# Nanobody variants against DNA polymerase III subunit delta

The target is DNA polymerase III subunit delta from Rhodobacterales, possibly a single domain of it.

Target sequence: MHDLLGLIATINRPRLLVSAARFGAESYDRALHLCRLIGGERPPRFGEAILRLIELESAIEQARVNGAGDYSPARHVAVLSALLGEARLLRAASRLQAVRG

Starting nanobody, numbered sequentially rather than by an antibody scheme: DVQLVESGGGLVQPGGSLRLSCAASGFTFSDYLMGWFRQAPGKEREFIGAILVSIGRPFYAVSEWGRFTISRDNSKNTLYLQMNSLRPEDTAVYYCAAVRRHDVGDFGDFKYWGQGTLVTVSS

Structure prediction before any mutation:
């Protein structure tokens, strides 16, 4: 179901942060990057990965708006880049299932 | 055992409002992606929207025009669908559905379904 992409579309962040995330998404490799962000020994399926990244991004965003001292723009960009990367992979997988939907 | 029970359906006039409830039991509510679907007579089941319960963030089908709002109450393990400005075309059986976050696959299939509650919009 492509409706998980709709959840990503509800994310509204400063343009500079989004621009950096889009560039980071071009070099995103789930085998290298995902487990460092969300934990675990191996990458989960795309749907689960997207939901866990959204939960993580929500916590990071809360830290940004609250002015928390441990907020890291680089980490925020990495998580957003992974989210965009996973969304791209989900869309590609859905096209291979094509026609029905 | 996961159980989903919808309620709040009924007869309503066009332009009216109705709030559907989905009482969930048998699982940790915050671990789930929960959704609303509907099926009008003779039509395929249609996705309305869903909510990631852990953060309370809803999202809606592209065709949704802002008349419906999805929310949840964690203290009551209950999912809601607020429907405003109802039209005869909204007449359908409404279903809630659930899938554990860790069981969401590449296609976002919902695993558990309620029995449905009928909403009739008619003058």
């Amino acid at each position: 179901m492509h409706d998980l992409l709709g959840l990503i579309a509800t994310i509204n962040r400063p343009r500079l942060l989004v621009s950096a995330a889009r560039f980071g998404a071009e070099s995103y490799d789930r085998a290298l990057h995902l487990c460092r962000l969300i934990g675990g020994e191996r990458p989960p399926r795309f749907g689960e990965a997207i939901l866990r990244l959204i939960e993580l991004e929500s916590a990071i965003e809360q830290a940004r708006v609250n002015g928390a001292g441990d907020y890291s723009p680089a980490r925020h960009v990495a998580v957003l880049s992974a989210l965009l990367g996973e969304a791209r992979l989900l869309r590609a997988a859905s096209r291979l299932q094509a026609v029905r939907g | 055992d996961v159980q989903l029970v919808e309620s709040g359906g009924g007869l309503v006039q066009p332009g009216g409002s109705l709030r559907l409830s989905c009482a969930a039991s048998g699982f940790t509510f915050s671990d789930y992606l929960m959704g609303w679907f509907r099926q009008a007579p003779g039509k395929e089941r249609e996705f309305i929207g869903a909510i990631l319960v852990s953060i309370g963030r809803p999202f809606y089908a592209v065709s949704e025009w802002g008349r419906f709002t999805i929310s949840r109450d964690n203290s009551k393990n209950t999912l809601y669908l607020q429907m405003n400005s109802l039209r005869p075309e909204d007449t359908a059986v409404y279903y809630c559905a659930a899938v554990r976050r860790h069981d969401v696959g590449d296609f976002g299939d919902f695993k558990y379904w309620g029995q449905g509650t009928l909403v009739t919009v008619s003058s």

All structures and binding outcomes here are computed, not measured.

## Val104→Ile

How is predicted binding affected by Val104→Ile in the binder's CDR3? Negatively. Valine rests against the target's Gly47 and Leu51, whereas the isoleucine candidate cannot be placed reliably, leaving no contacts to explain the loss. The starting design remains the incumbent, the best so far.

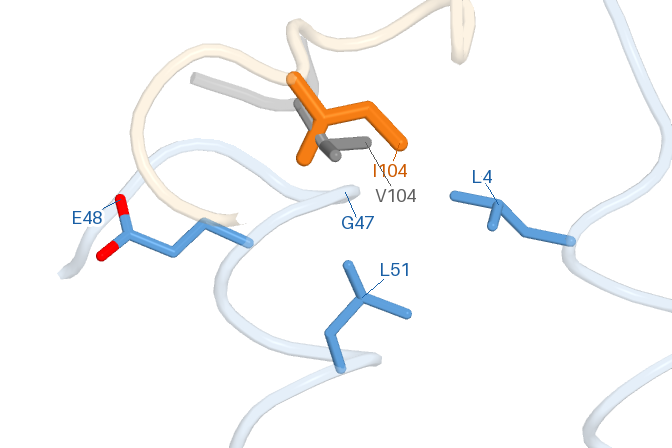
Val104→Ile, with the old side chain gray, the new one orange, and target residues Leu4, Gly47, Glu48 and Leu51 blue. In every panel, a dashed line is a polar contact in that particular model; the text counts only contacts that most of the models share.

## Val104→Met

How does the Val104→Met candidate compare with the incumbent? It is predicted to bind more weakly. Methionine keeps valine's contacts, reaches target Leu4 and adds a backbone hydrogen bond with target Glu48. However, the binder's Leu52 and Arg57 lose target Leu7, among other shifts, so the longer side chain may unsettle the wider fit. Valine stays.

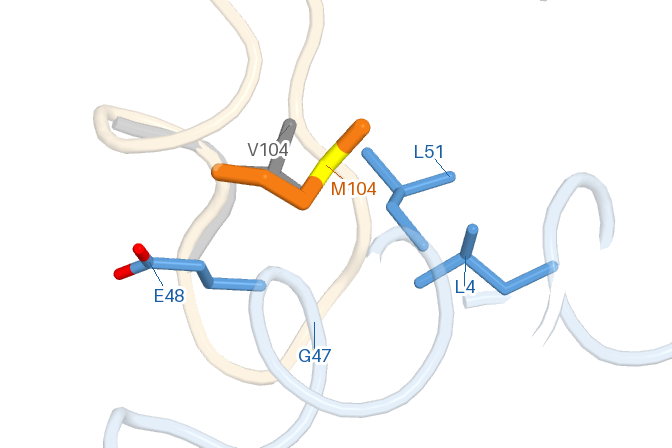
Val104→Met beside target Leu4, Gly47, Glu48 and Leu51.

## Arg101→Lys

Could Arg101→Lys in CDR3 boost affinity? Yes, a gain is predicted, and this candidate becomes the incumbent. Both residues lie against the target's Leu51 and Glu55 and form a salt bridge with the latter. Some packing is even lost elsewhere, so the contacts do not explain the gain.

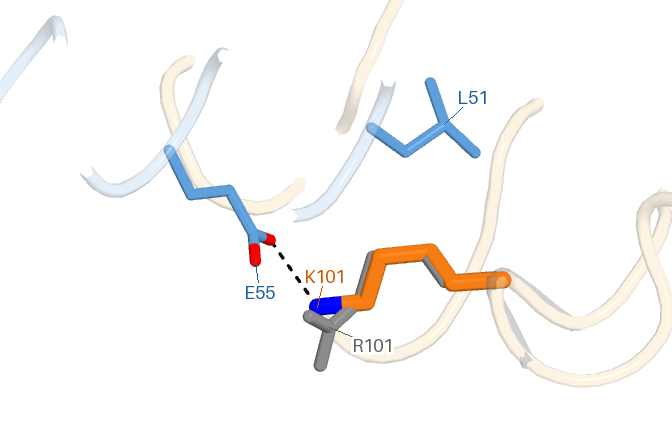
Arg101→Lys with target Leu51 and Glu55.

## Asp106→Asn

Does Asp106→Asn in CDR3 affect binding? It seems to: predicted binding improves, and the swap is kept. Asparagine gives up aspartate's hydrogen bond to the backbone of target Phe46, but still touches that residue and adds target Ala93. A neutral amide may suit this nonpolar patch better than a charge.

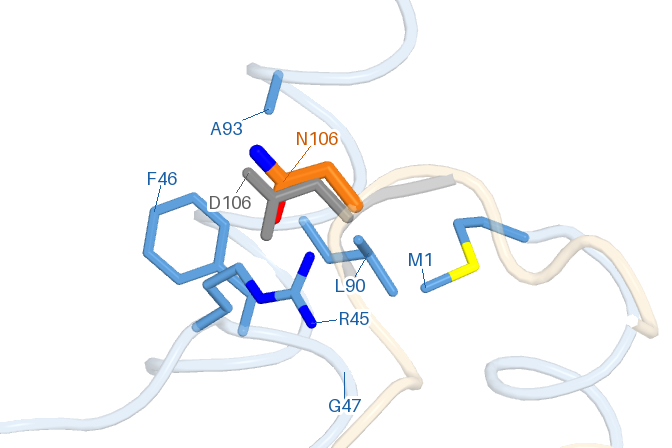
Asp106→Asn near target Phe46, Leu90 and Ala93.

## Phe107→Tyr

How is modelled binding affected by Phe107→Tyr in CDR3? It isn't, really. Either ring leans on target Gln97, and the added hydroxyl finds no new partner. The incumbent keeps phenylalanine.

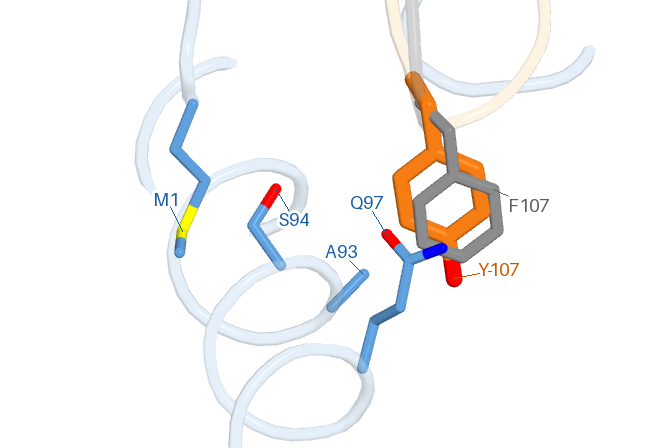
Phe107→Tyr with target Met1, Ala93, Ser94 and Gln97.

## Gly108→Val

How does the Gly108→Val candidate bind relative to the incumbent? More tightly, by prediction, so it takes over. This CDR3 glycine only grazes target Met1, while valine settles against target Leu4. The new hydrophobic contact plausibly outweighs the packing lost between binder Asn106 and target Phe46.

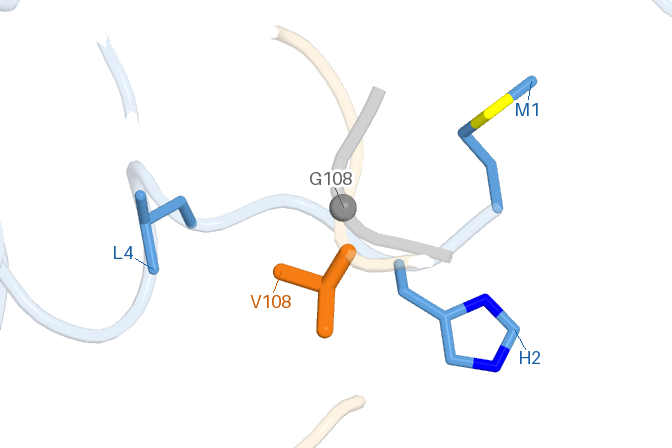
Gly108→Val beside target Met1, His2 and Leu4.

## Gly105→Asn

Could Gly105→Asn in CDR3 strengthen binding? No, it is expected to weaken it. Asparagine keeps the backbone hydrogen bond with target Gly47 and adds packing against target Arg45, but the binder's His102 and Asp103 lose their backbone hydrogen bonds to that arginine. The new side chain may get in their way. Glycine stays.

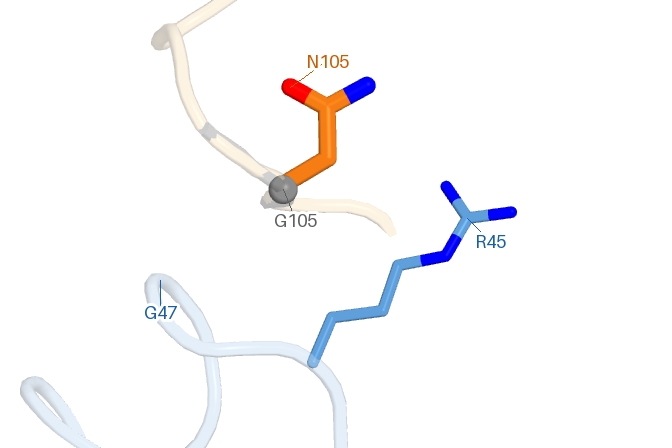
Gly105→Asn with target Arg45 and Gly47.

## Asn106→Asp

Does Asn106→Asp change how the binder holds the target? It seems to: computed binding weakens. In the incumbent, Asn106 now sits against target Leu90, whereas aspartate only skims that residue and its surroundings. This again suggests that the patch disfavors a negative charge, and asparagine is retained.

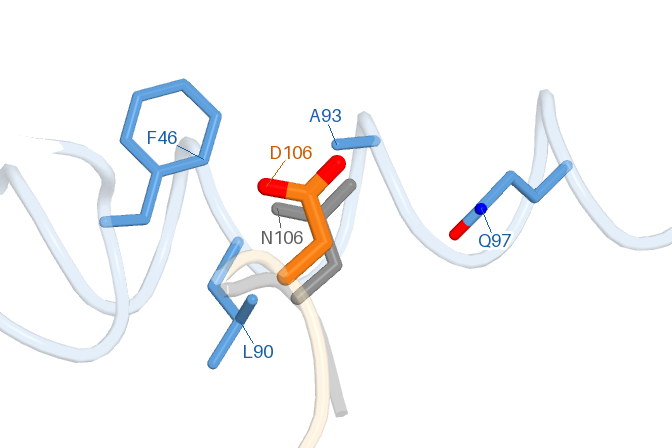
Asn106→Asp near target Phe46, Leu90, Ala93 and Gln97.

## Val104→Ser

What does Val104→Ser do to predicted binding? It weakens it greatly. Serine still touches target Gly47 but loses target Leu51 and the backbone hydrogen bond that valine now makes with target Glu48. Binder His102 also loses its bond to target Arg45. Serine is probably too small and polar to seat the loop, so valine stays.

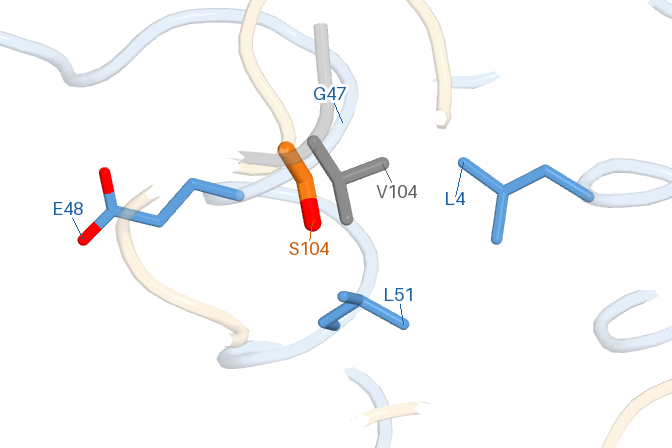
Val104→Ser beside target Leu4, Gly47, Glu48 and Leu51.

## Lys101→Arg

How does the Lys101→Arg candidate compare with the incumbent? It is predicted to bind more weakly, so lysine remains. Packing against target Leu51 and Glu55 persists, as does the salt bridge. Lysine's smaller charged tip may fit more easily, though the contacts do not distinguish the two.

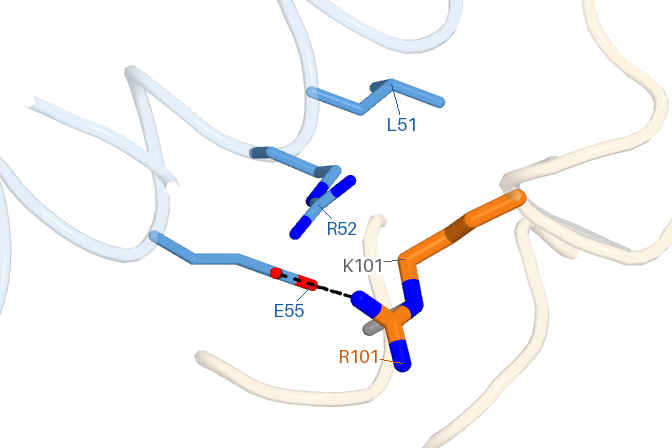
Lys101→Arg with target Leu51, Arg52 and Glu55.

## Phe59→Leu

Could Phe59→Leu in CDR2 raise affinity? No, predicted affinity falls. Phenylalanine covers the target's Gly6 and Leu7, while leucine reaches only Leu7, and binder Leu52 loses its own contact with that residue. A flat ring probably lies better over the helix surface that glycine leaves open. Phenylalanine stays.

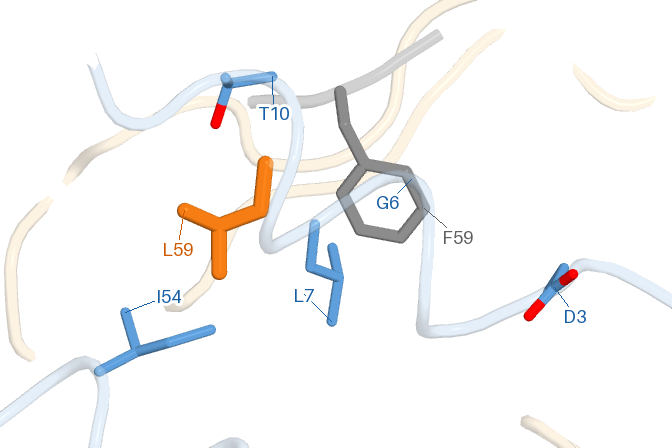
Phe59→Leu near target Asp3, Gly6, Leu7, Thr10 and Ile54.

## His102→Lys

Does His102→Lys in CDR3 affect binding? It doesn't appear to in the predictions. Both residues touch target Glu48 and make a backbone hydrogen bond to target Arg45. Lysine's charge brings no salt bridge with the glutamate, and the incumbent stands.

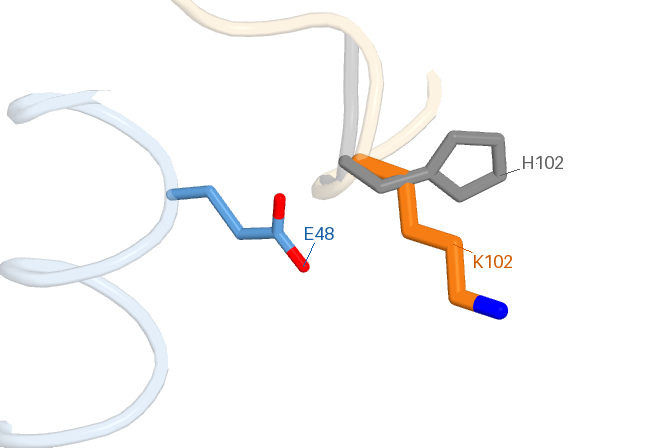
His102→Lys beside target Glu48.

## Asp103→Trp

How is predicted binding affected by Asp103→Trp in CDR3? Very negatively. Aspartate makes a backbone hydrogen bond to target Arg45, while the tryptophan candidate has no dependable placement on the target. Added bulk or lost charge could be responsible, but there are no contacts to judge by. Aspartate stays.

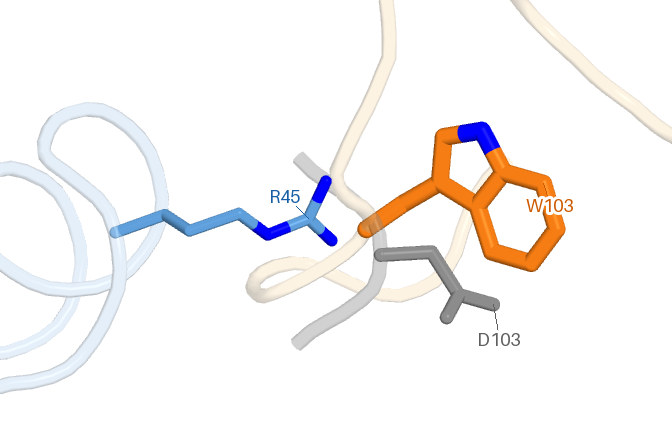
Asp103→Trp laid onto the earlier design's pose, with target Arg45.

## Leu33→Trp

How does the Leu33→Trp candidate bind relative to the incumbent? Far more weakly, by prediction. This CDR1 leucine only brushes target Leu4. Tryptophan presses against the target's Asp3, Leu4, Leu7 and Leu51 and hydrogen-bonds to Asp3, yet binder Phe47 loses target His2 and binder Leu52 loses target Leu7. The large ring may wedge the surfaces apart, and leucine is retained.

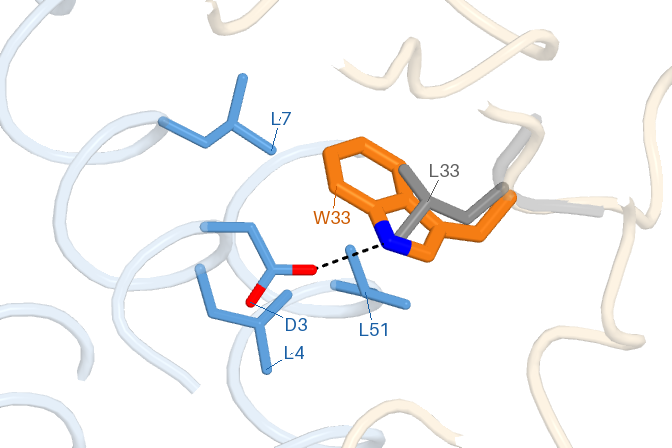
Leu33→Trp with target Asp3, Leu4, Leu7 and Leu51.

## Lys101→Ser

Could Lys101→Ser tighten binding? No, a large loss is predicted. The salt bridge to target Glu55 disappears, serine scarcely reaches target Glu48 and Leu51, and binder His102 loses its bond to target Arg45. The position seems to need length and positive charge, though this swap removes both at once. Lysine stays.

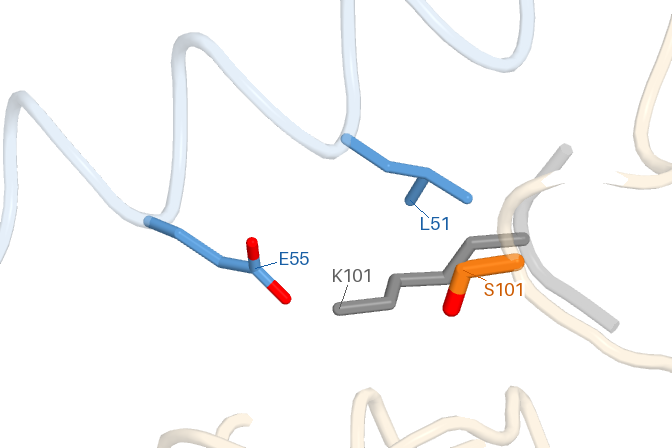
Lys101→Ser beside target Leu51 and Glu55.

## Phe110→Leu

Does Phe110→Leu in CDR3 affect binding? It seems to: predicted binding weakens sharply. Phe110 has no consistent target contact in the incumbent, and the leucine candidate yields no trustworthy complex, so contacts cannot explain the result. The ring may support the loop's shape, and it stays.

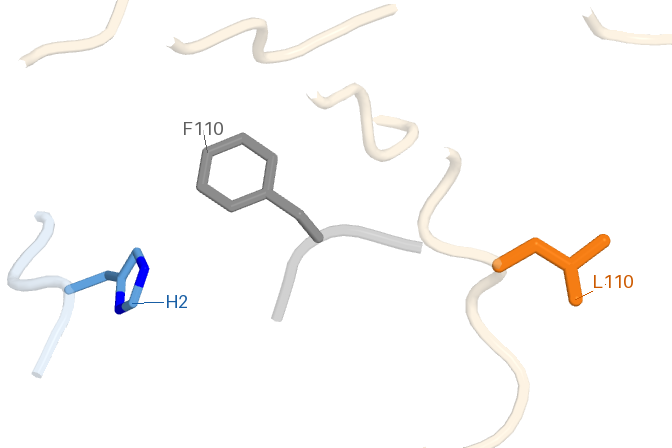
Phe110→Leu laid onto the earlier design's pose, with target His2.

## Arg101→Lys + Asp106→Asn + Gly108→Val

The best design in the series carries these three CDR3 swaps. It is predicted to bind far better than the start, with moderate confidence in the modelled interface.

Final sequence: DVQLVESGGGLVQPGGSLRLSCAASGFTFSDYLMGWFRQAPGKEREFIGAILVSIGRPFYAVSEWGRFTISRDNSKNTLYLQMNSLRPEDTAVYYCAAVRKHDVGNFVDFKYWGQGTLVTVSS

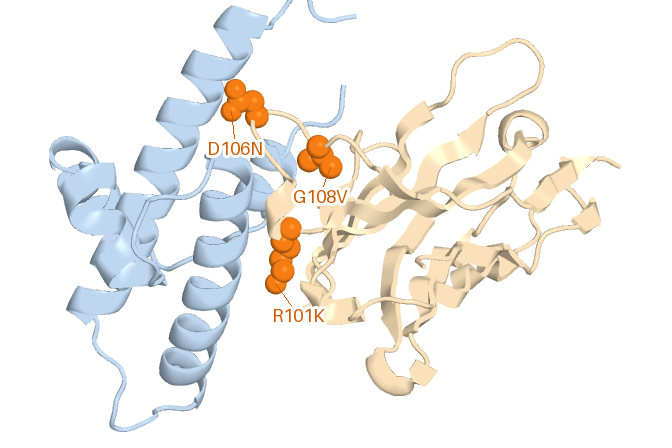
The whole final complex, with the target pale blue, the binder pale orange and the side chains that differ from the start as orange spheres.

## What this target wants from a binder

The predictions favor a CDR3 that combines a salt bridge with compact hydrophobic packing. At binder position 101, lysine pairs with target Glu55 and does better than arginine and far better than serine. Valine at 104 fits against target Gly47 and Leu51, and valine at 108 reaches target Leu4. Neutral asparagine is preferred to aspartate at 106, near target Leu90. Binder residues 102 to 105 make backbone hydrogen bonds with target Arg45, Gly47 and Glu48, with aspartate favored at 103 and glycine at 105.

In CDR2, the predictions favor an aromatic ring at 59, over target Gly6 and Leu7. The binder's Leu52 and Ile55 add packing and its Ser54 hydrogen-bonds to target Glu55, though no swap tests them.

The changes to avoid are tryptophan at binder position 33 or 103, a larger or polar residue at 104, and leucine in place of Phe59 or Phe110. Tyrosine at 107 and lysine at 102 are tolerated but bring no predicted gain.